# Substitutions in a minibinder designed against a bacterial DinB family protein

Target, a DinB family protein: MYTSAALIDLHTRAHWSLQALYAHCSRFSQEELAREFAGFGVSSLREQFQHCISAEEYWVGVIHGRMDVNGEEPPLASIPELDAYRQQVAGRTLDYLNRASEQELNTPRTLLCWPNQERSLVPARIIGRLVTHLYQHQGQCTALCRLLGQPVNGLDFPLANELPSL

Starting binder: GYKIFTAEERLRILARAYEDYKAFLKEEGLEDLLDPDDDSVERERREQEAAFRFLPRIPEGFDDPNEARLVKNSFRAQYY

The two are predicted to dock like this:
Amino acid sequence: MYTSAALIDLHTRAHWSLQALYAHCSRFSQEELAREFAGFGVSSLREQFQHCISAEEYWVGVIHGRMDVNGEEPPLASIPELDAYRQQVAGRTLDYLNRASEQELNTPRTLLCWPNQERSLVPARIIGRLVTHLYQHQGQCTALCRLLGQPVNGLDFPLANELPSL
Amino acid sequence: GYKIFTAEERLRILARAYEDYKAFLKEEGLEDLLDPDDDSVERERREQEAAFRFLPRIPEGFDDPNEARLVKNSFRAQYY
Repeated sequence: MYTSAALIDLHTRAHWSLQALYAHCSRFSQEELAREFAGFGVSSLREQFQHCISAEEYWVGVIHGRMDVNGEEPPLASIPELDAYRQQVAGRTLDYLNRASEQELNTPRTLLCWPNQERSLVPARIIGRLVTHLYQHQGQCTALCRLLGQPVNGLDFPLANELPSL
Repeated sequence: GYKIFTAEERLRILARAYEDYKAFLKEEGLEDLLDPDDDSVERERREQEAAFRFLPRIPEGFDDPNEARLVKNSFRAQYY
């Protein structure tokens, strides 16, 4: 059982970490952001950033009955464009979390997922999936930052009682 | 370049991709992953592995690279 307040806090803190990573990556040129590295399934920072947010949009879309979301097109090339997309999607996720009852969040629902499959899923666990997915990819992104010569630290899930504005 | 599909076009393209994915699962002896009553964690893990193996096959199912890209991106949203 997950409370709405807990899910909002988890989501907010995950996006704080991601926004801090975007801020670090503003030091890279668009060529560096798009540079592909062998051995990564999502092979550039730009693609990683857009993929993470597209996946969040997809999973919230599944909750709303819209399996057909594809936010990876067209490719966004710059940090300002990627951050605008991130803020837009994060805002929609928060709108859902603020309006959903805790009973609704924790009750299994039959939801249509790609590849055109009905699954019995709990919305609160979908939120847990998209939040933890951001940190899986953050690990890949910090590796890419290191390969580009600009390592970044201090982006773990924040433990501070209050988050600073970014 | 890029083509932006309507919602109706996306659903049609994804429905075709699903038929290709089901055929792939059958070829690989994995059609038990289509069982609607199996919601175990092990089945979920196996499905993610199968999806990863299917990714390289997506271009083979589509002549239009815009359609293949849509399918690949949607697959990645679900499983990556």

All structures and binding outcomes described here were computed, and none was measured.

## 1. p.Arg76Tyr

The substitution p.Arg76Tyr, in binder helix 4, left predicted binding about the same and was not kept. Arginine had formed salt bridges with target Glu47 and Glu72, whereas tyrosine only grazed target Gly41 and His51. New packing elsewhere, including binder Phe54 against target Trp114, may have offset the loss.

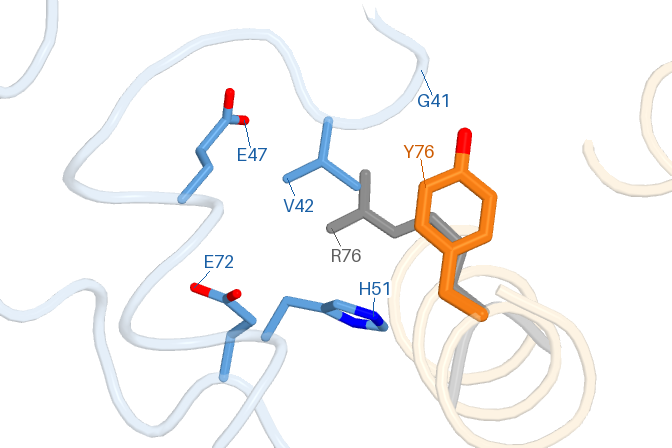
Binder p.Arg76Tyr (old side chain gray, new orange) with target Glu47, His51 and Glu72 (blue). Here and below, any dashes link polar atoms that lie close in one sampled model; the text follows the consensus of the predictions, so the two can differ.

## 2. p.Leu70Phe

The variant carrying p.Leu70Phe in helix 4 was a better predicted binder and became the baseline. Leucine had rested on target Asn70, while phenylalanine reached Asp68 as well, its broad ring plausibly covering more of this loop. Binder Leu14 and Tyr18 also gained packing against target Met67 and Gln117, respectively.

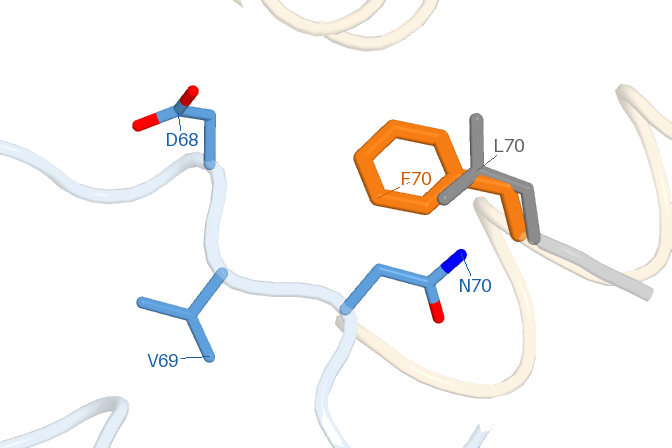
Binder p.Leu70Phe with target Asp68, Val69 and Asn70.

## 3. p.Arg43Lys and p.Tyr80Glu

Together, p.Arg43Lys in helix 3 and p.Tyr80Glu at the C terminus decreased predicted affinity and were discarded. Arginine had lain near the like-charged target Arg119; lysine made no lasting contact. Glutamate kept the backbone hydrogen bonds to target His133 and His137 and added one to His51, but gave up tyrosine's packing on Gly41 and Val42. That lost packing may have mattered, although neither substitution was isolated.

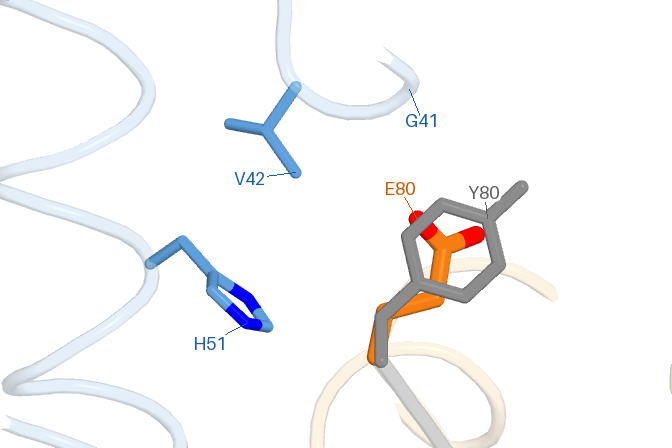
Binder p.Tyr80Glu with target Gly41, Val42 and His51.

## 4. p.Tyr18Phe and p.Arg43Lys

Combining p.Tyr18Phe in helix 1 with p.Arg43Lys was predicted to be harmful, so the baseline stood. Tyrosine had lain along target Pro115, Asn116 and Gln117; without the hydroxyl, the ring retained only Pro115. Lysine again lacked a stable partner. Either the smaller footprint or the lysine, shared with variant 3, could have been responsible.

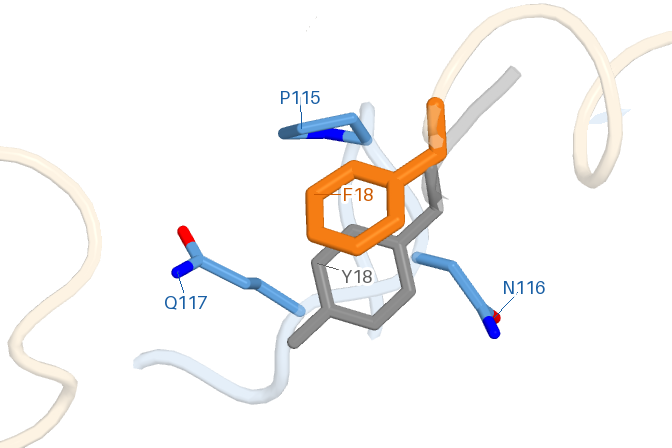
Binder p.Tyr18Phe with target Pro115, Asn116 and Gln117.

## 5. p.Phe70Asn

With p.Phe70Asn, the binder was predicted to bind worse, and phenylalanine was retained. The small polar side chain lost the packing on target Asp68 and only brushed target Asn70. Alongside variant 2, this suggested that the loop rewarded a broad covering surface despite its own polarity.

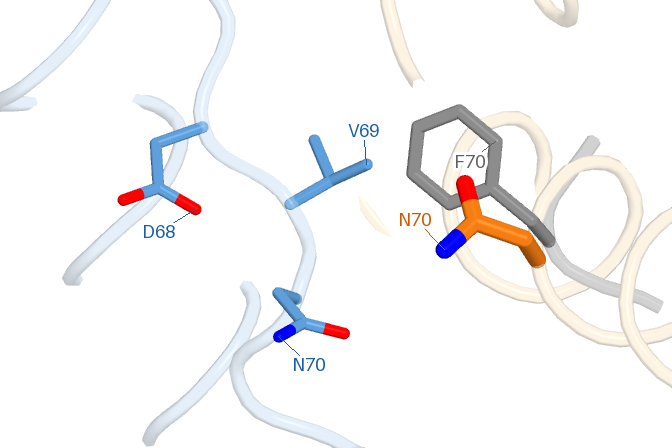
Binder p.Phe70Asn with target Asp68, Val69 and Asn70.

## 6. p.Lys3Arg, p.Gln78Ile and p.Tyr79His

The combination of p.Lys3Arg, p.Gln78Ile and p.Tyr79His gave a poorer predicted binder and was dropped. Neither residue at position 3 engaged the target. In helix 4, Gln78 had hydrogen-bonded to target Tyr58 and the Trp114 backbone, and through its own backbone to Arg129. Isoleucine lost these bonds and the packing on target Trp59, while binder His79 lost tyrosine's contact with Trp114. The helix 4 changes therefore seemed the likelier cause.

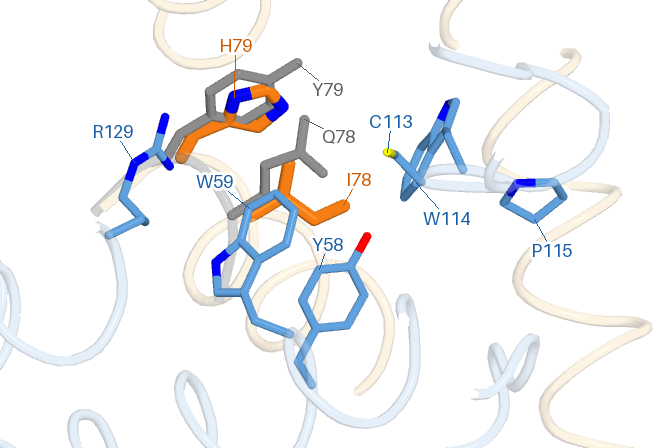
Binder p.Gln78Ile and p.Tyr79His with target Tyr58, Trp59, Trp114 and Arg129.

## 7. p.Arg76Phe

Predicted affinity decreased with p.Arg76Phe, which was not adopted. The salt bridges to target Glu47 and Glu72 gave way to a glancing contact with His51. A nonpolar ring cannot pair with these acids, but tyrosine had lost the same bridges harmlessly on the earlier baseline, so their loss was an incomplete explanation.

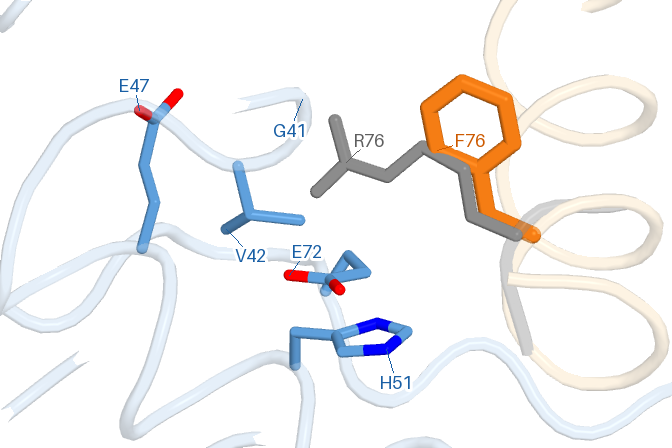
Binder p.Arg76Phe with target Glu47, His51 and Glu72.

## 8. p.Glu47Ile

In helix 3, p.Glu47Ile was expected to hurt binding and was set aside. Binder Glu47 had formed a salt bridge with target Arg119, whereas isoleucine found no consistent partner. Removing an acid beside this positive charge probably accounted for the decline.

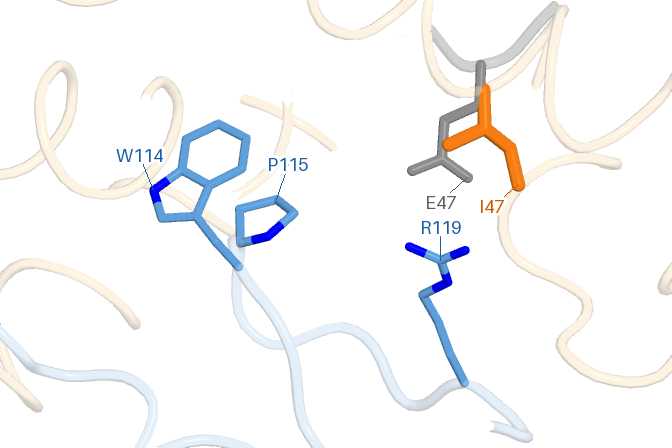
Binder p.Glu47Ile with target Trp114, Pro115 and Arg119.

## 9. p.Gln78His and p.Tyr80Leu

The pair p.Gln78His and p.Tyr80Leu increased predicted affinity and entered the baseline. Histidine preserved the hydrogen bond to target Tyr58 and extended the packing on Tyr58, Trp59 and Trp114 to Cys113, though the bond to the Trp114 backbone disappeared. Leucine left target Gly41 but kept Val42 and the backbone bonds to His133 and His137. A flat, hydrogen-bonding ring plausibly suited the aromatic pocket, but the two contributions were not separated.

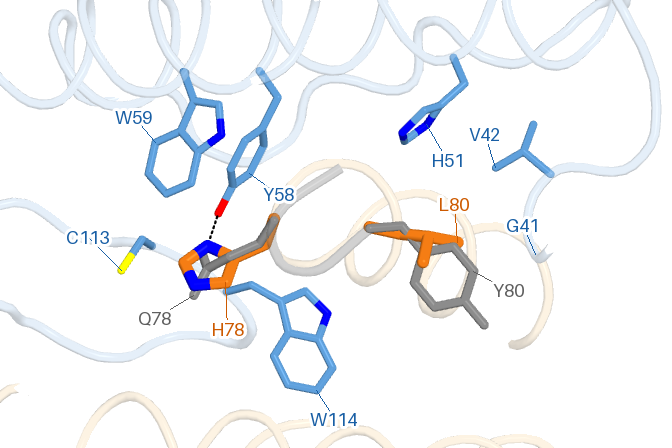
Binder p.Gln78His and p.Tyr80Leu with target Val42, Tyr58, Trp59, Cys113 and Trp114.

## 10. p.Ser74Thr, p.Ala77Asn and p.Leu80Glu

Introducing p.Ser74Thr, p.Ala77Asn and p.Leu80Glu made little difference to predicted binding, and the baseline remained. In helix 4, threonine replaced serine's faint contacts with packing on target Asn70 and a hydrogen bond to Trp114. Asparagine reached beyond alanine's packing on target Tyr58 to hydrogen-bond with Ser54 and the Ala55 backbone. Glutamate traded packing on target Val42 for a backbone bond to His51. Gains and losses may have cancelled.

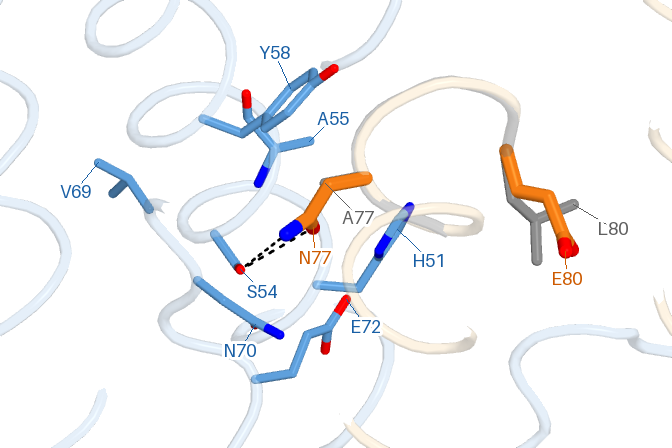
Binder p.Ala77Asn and p.Leu80Glu with target His51, Ser54, Ala55 and Tyr58.

## 11. p.Arg43Gly and p.Leu80Glu

Jointly, p.Arg43Gly and p.Leu80Glu were predicted to be harmless, but were not carried forward. Glycine removed the positive charge near target Arg119, and glutamate again exchanged target Val42 for His51. Relief of repulsion might have balanced lost packing, or both side chains may have mattered little here.

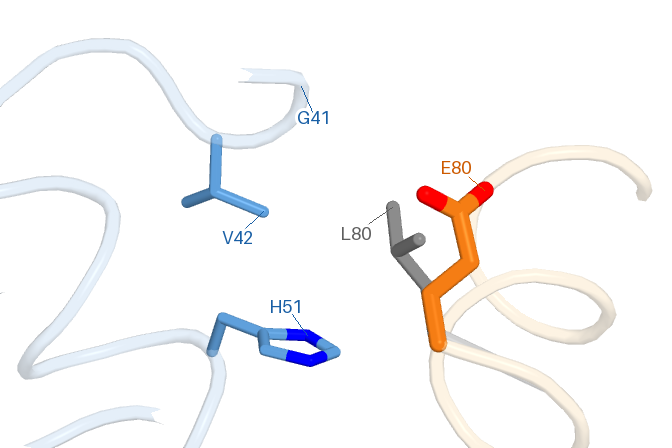
Binder p.Leu80Glu with target Gly41, Val42 and His51.

## 12. p.Asn73Ile, p.His78Tyr and p.Tyr79Phe

A variant with p.Asn73Ile, p.His78Tyr and p.Tyr79Phe, all in helix 4, was predicted to bind worse and was rejected. Isoleucine packed on target Glu72 and Glu73 but lacked asparagine's hydrogen bonds to Asn70 and Glu73. Binder Tyr78 kept histidine's packing without its bond to target Tyr58, and binder Phe79 still lay against target Trp114. With packing largely intact, the missing hydrogen bonds were the likely cost.

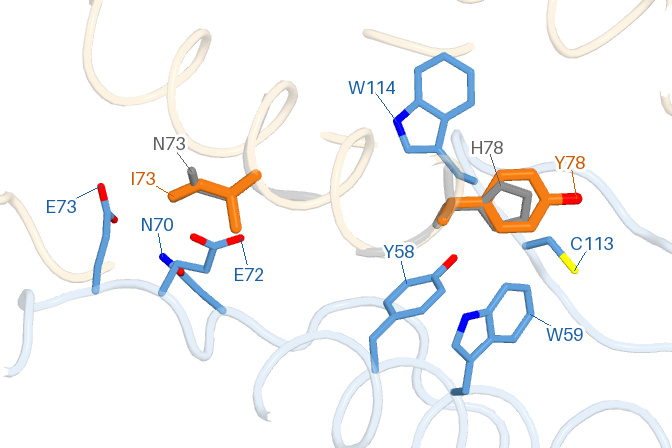
Binder p.His78Tyr and p.Asn73Ile with target Tyr58, Asn70, Glu72 and Glu73.

## 13. p.Asp35Tyr and p.Ala51Leu

Predicted binding weakened with p.Asp35Tyr in a loop and p.Ala51Leu in helix 3, and neither was kept. Aspartate's marginal contact with target Arg119 vanished. Leucine packed on target Trp114, which alanine had only skimmed, but binder Phe54 lost its contact with that ring. Leucine may have crowded its neighbor, or the lost negative charge may have mattered.

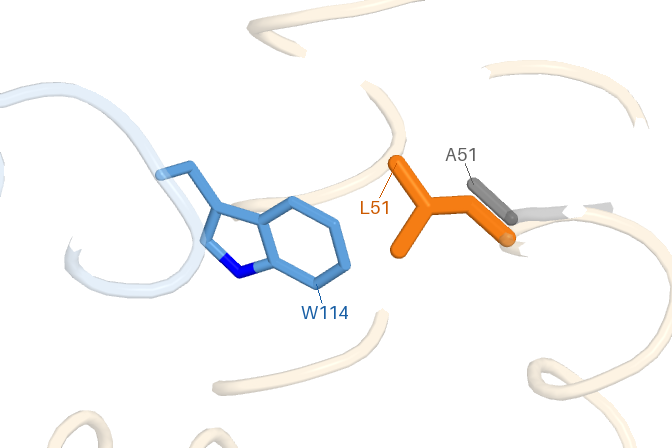
Binder p.Ala51Leu with target Trp114.

## 14. p.Phe75Ile

The helix 4 substitution p.Phe75Ile was expected to help binding and joined the baseline. Both residues packed on target Trp114, so their own contacts did not explain the difference. The smaller side chain may have let neighbors settle closer: binder Tyr21 now reached target Trp114 and binder Arg43 packed on target Arg119, although binder Tyr18 left target Gln117.

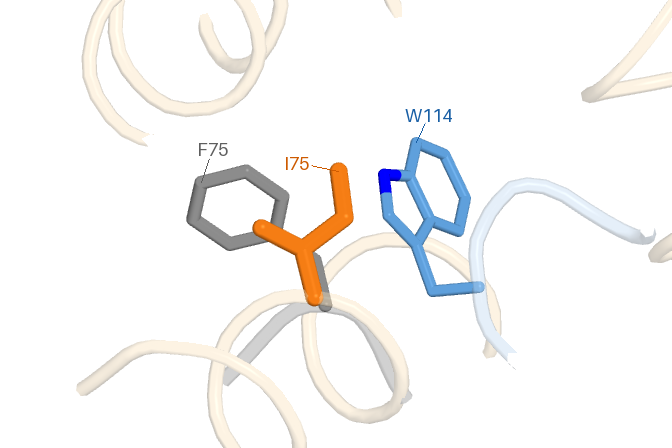
Binder p.Phe75Ile with target Trp114.

## 15. p.Ala51Ser, p.Ser74Thr and p.Ala77Asn

Adding p.Ala51Ser, p.Ser74Thr and p.Ala77Asn yielded a better predicted binder, the new baseline. Binder Ser51 hydrogen-bonded to target Trp114 and Thr74 packed against it, where both predecessors had made only light contact. Binder Asn77 added packing and hydrogen bonds at target Ser54 and Ala55 while keeping the backbone bond to Trp59. These compact polar residues appeared to fit well, but none could be credited alone; the latter two had also featured in the neutral variant 10.

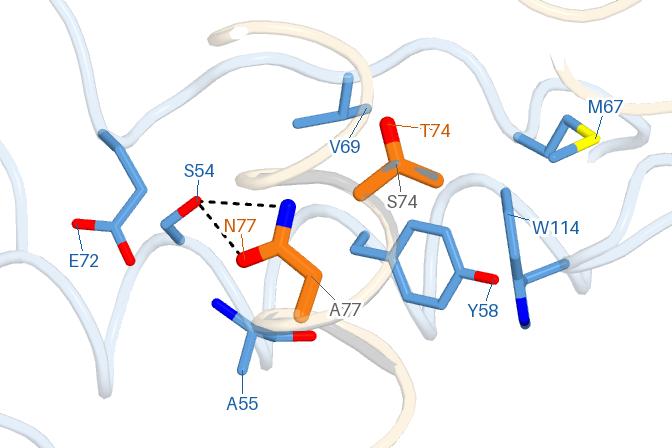
Binder p.Ala77Asn and p.Ser74Thr with target Ser54, Ala55, Tyr58 and Trp114.

## 16. p.Pro36Ala

The loop substitution p.Pro36Ala was predicted to be neutral and was not retained. Proline had sat at the fringe of target Gln117 and Arg119, and alanine skimmed these and Glu118, consistent with a peripheral position.

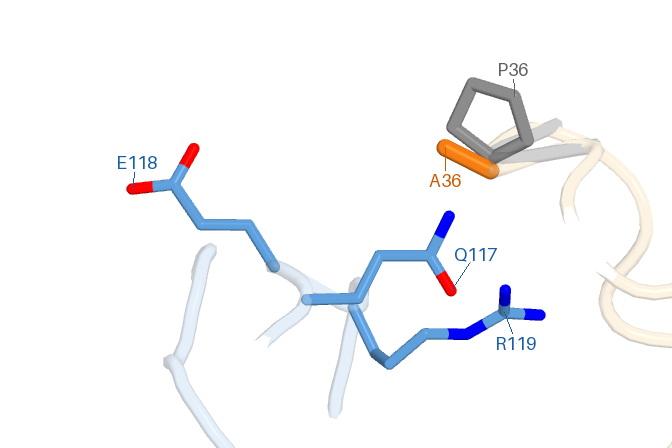
Binder p.Pro36Ala with target Gln117, Glu118 and Arg119.

## 17. p.His78Ile

On its own, p.His78Ile decreased predicted affinity, so histidine stayed. Isoleucine still packed among target Tyr58, Trp59 and Trp114, but lost Cys113 and the hydrogen bond to Tyr58. Binder Asn77 also lost its backbone bond to target Trp59, and binder Tyr79 its packing on target Trp114. Hydrophobic bulk apparently could not replace a polar ring here.

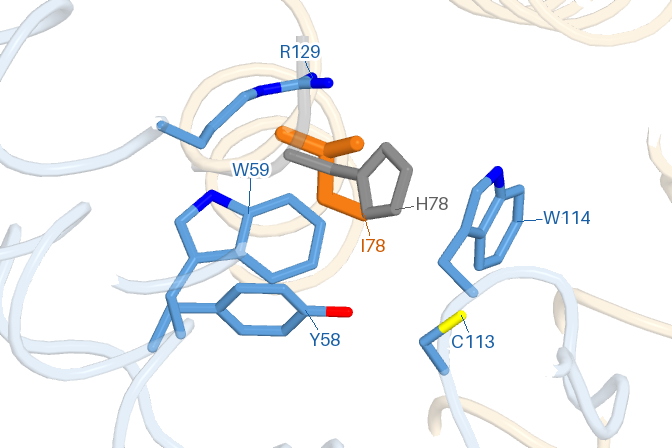
Binder p.His78Ile with target Tyr58, Trp59, Cys113 and Trp114.

## 18. p.Glu47Leu, p.Asn77Phe and p.His78Met

The variant combining p.Glu47Leu, p.Asn77Phe and p.His78Met was a far poorer predicted binder and was discarded. Leucine lost glutamate's slight contacts with target Trp114 and Pro115. Phenylalanine kept asparagine's packing and reached target Glu72, but made none of its hydrogen bonds, while methionine lost Cys113 and the bond to Tyr58. Backbone bonds from binder Leu33, Asp35 and Asp38 to target Arg119 also disappeared. The accumulated polar losses probably explained the large decline.

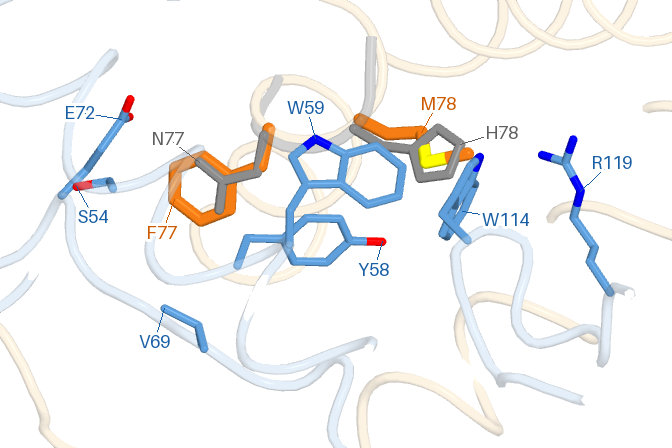
Binder p.Asn77Phe and p.His78Met with target Ser54, Tyr58, Trp59 and Glu72.

## Final design and target preferences

Variant 15 was the best overall, a far better predicted binder than the starting design, with a confidently modelled interface. It carried p.Ala51Ser, p.Leu70Phe, p.Ser74Thr, p.Phe75Ile, p.Ala77Asn, p.Gln78His and p.Tyr80Leu.

Final binder: GYKIFTAEERLRILARAYEDYKAFLKEEGLEDLLDPDDDSVERERREQEASFRFLPRIPEGFDDPNEARFVKNTIRNHYL

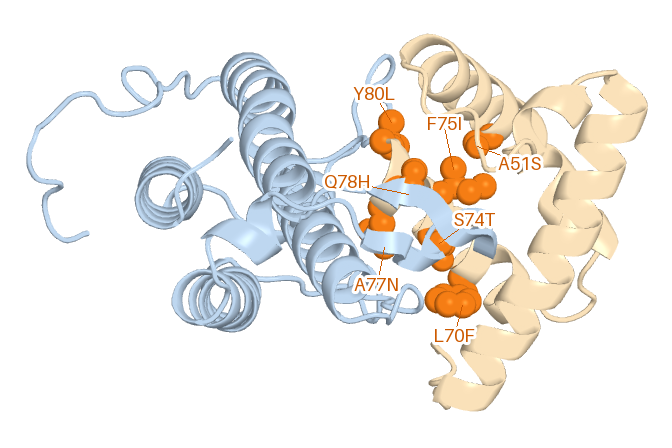
The final complex, with the target pale blue, the binder pale orange and the side chains differing from the start as orange spheres.

The predictions favored an interface centered on binder helix 4, with a broad aromatic residue at 70 covering the target's Asp68–Asn70 loop and isoleucine rather than phenylalanine at 75 against target Trp114. Binder position 78 was best served by a side chain that both packed in the aromatic pocket and hydrogen-bonded to target Tyr58, as histidine did. Small polar residues at binder positions 51, 74 and 77 were favored as a group.

The best model also kept binder Arg76 and Asn73 beside the target's glutamates, Tyr18 against target Pro115, and the backbone of residue 80 bonded to target His133 and His137, with more latitude in that last side chain. The predictions argued against a small polar residue at binder position 70, and against replacing polar residues with hydrophobic ones at 47 and 78, with less direct evidence for the same at 73 and 77.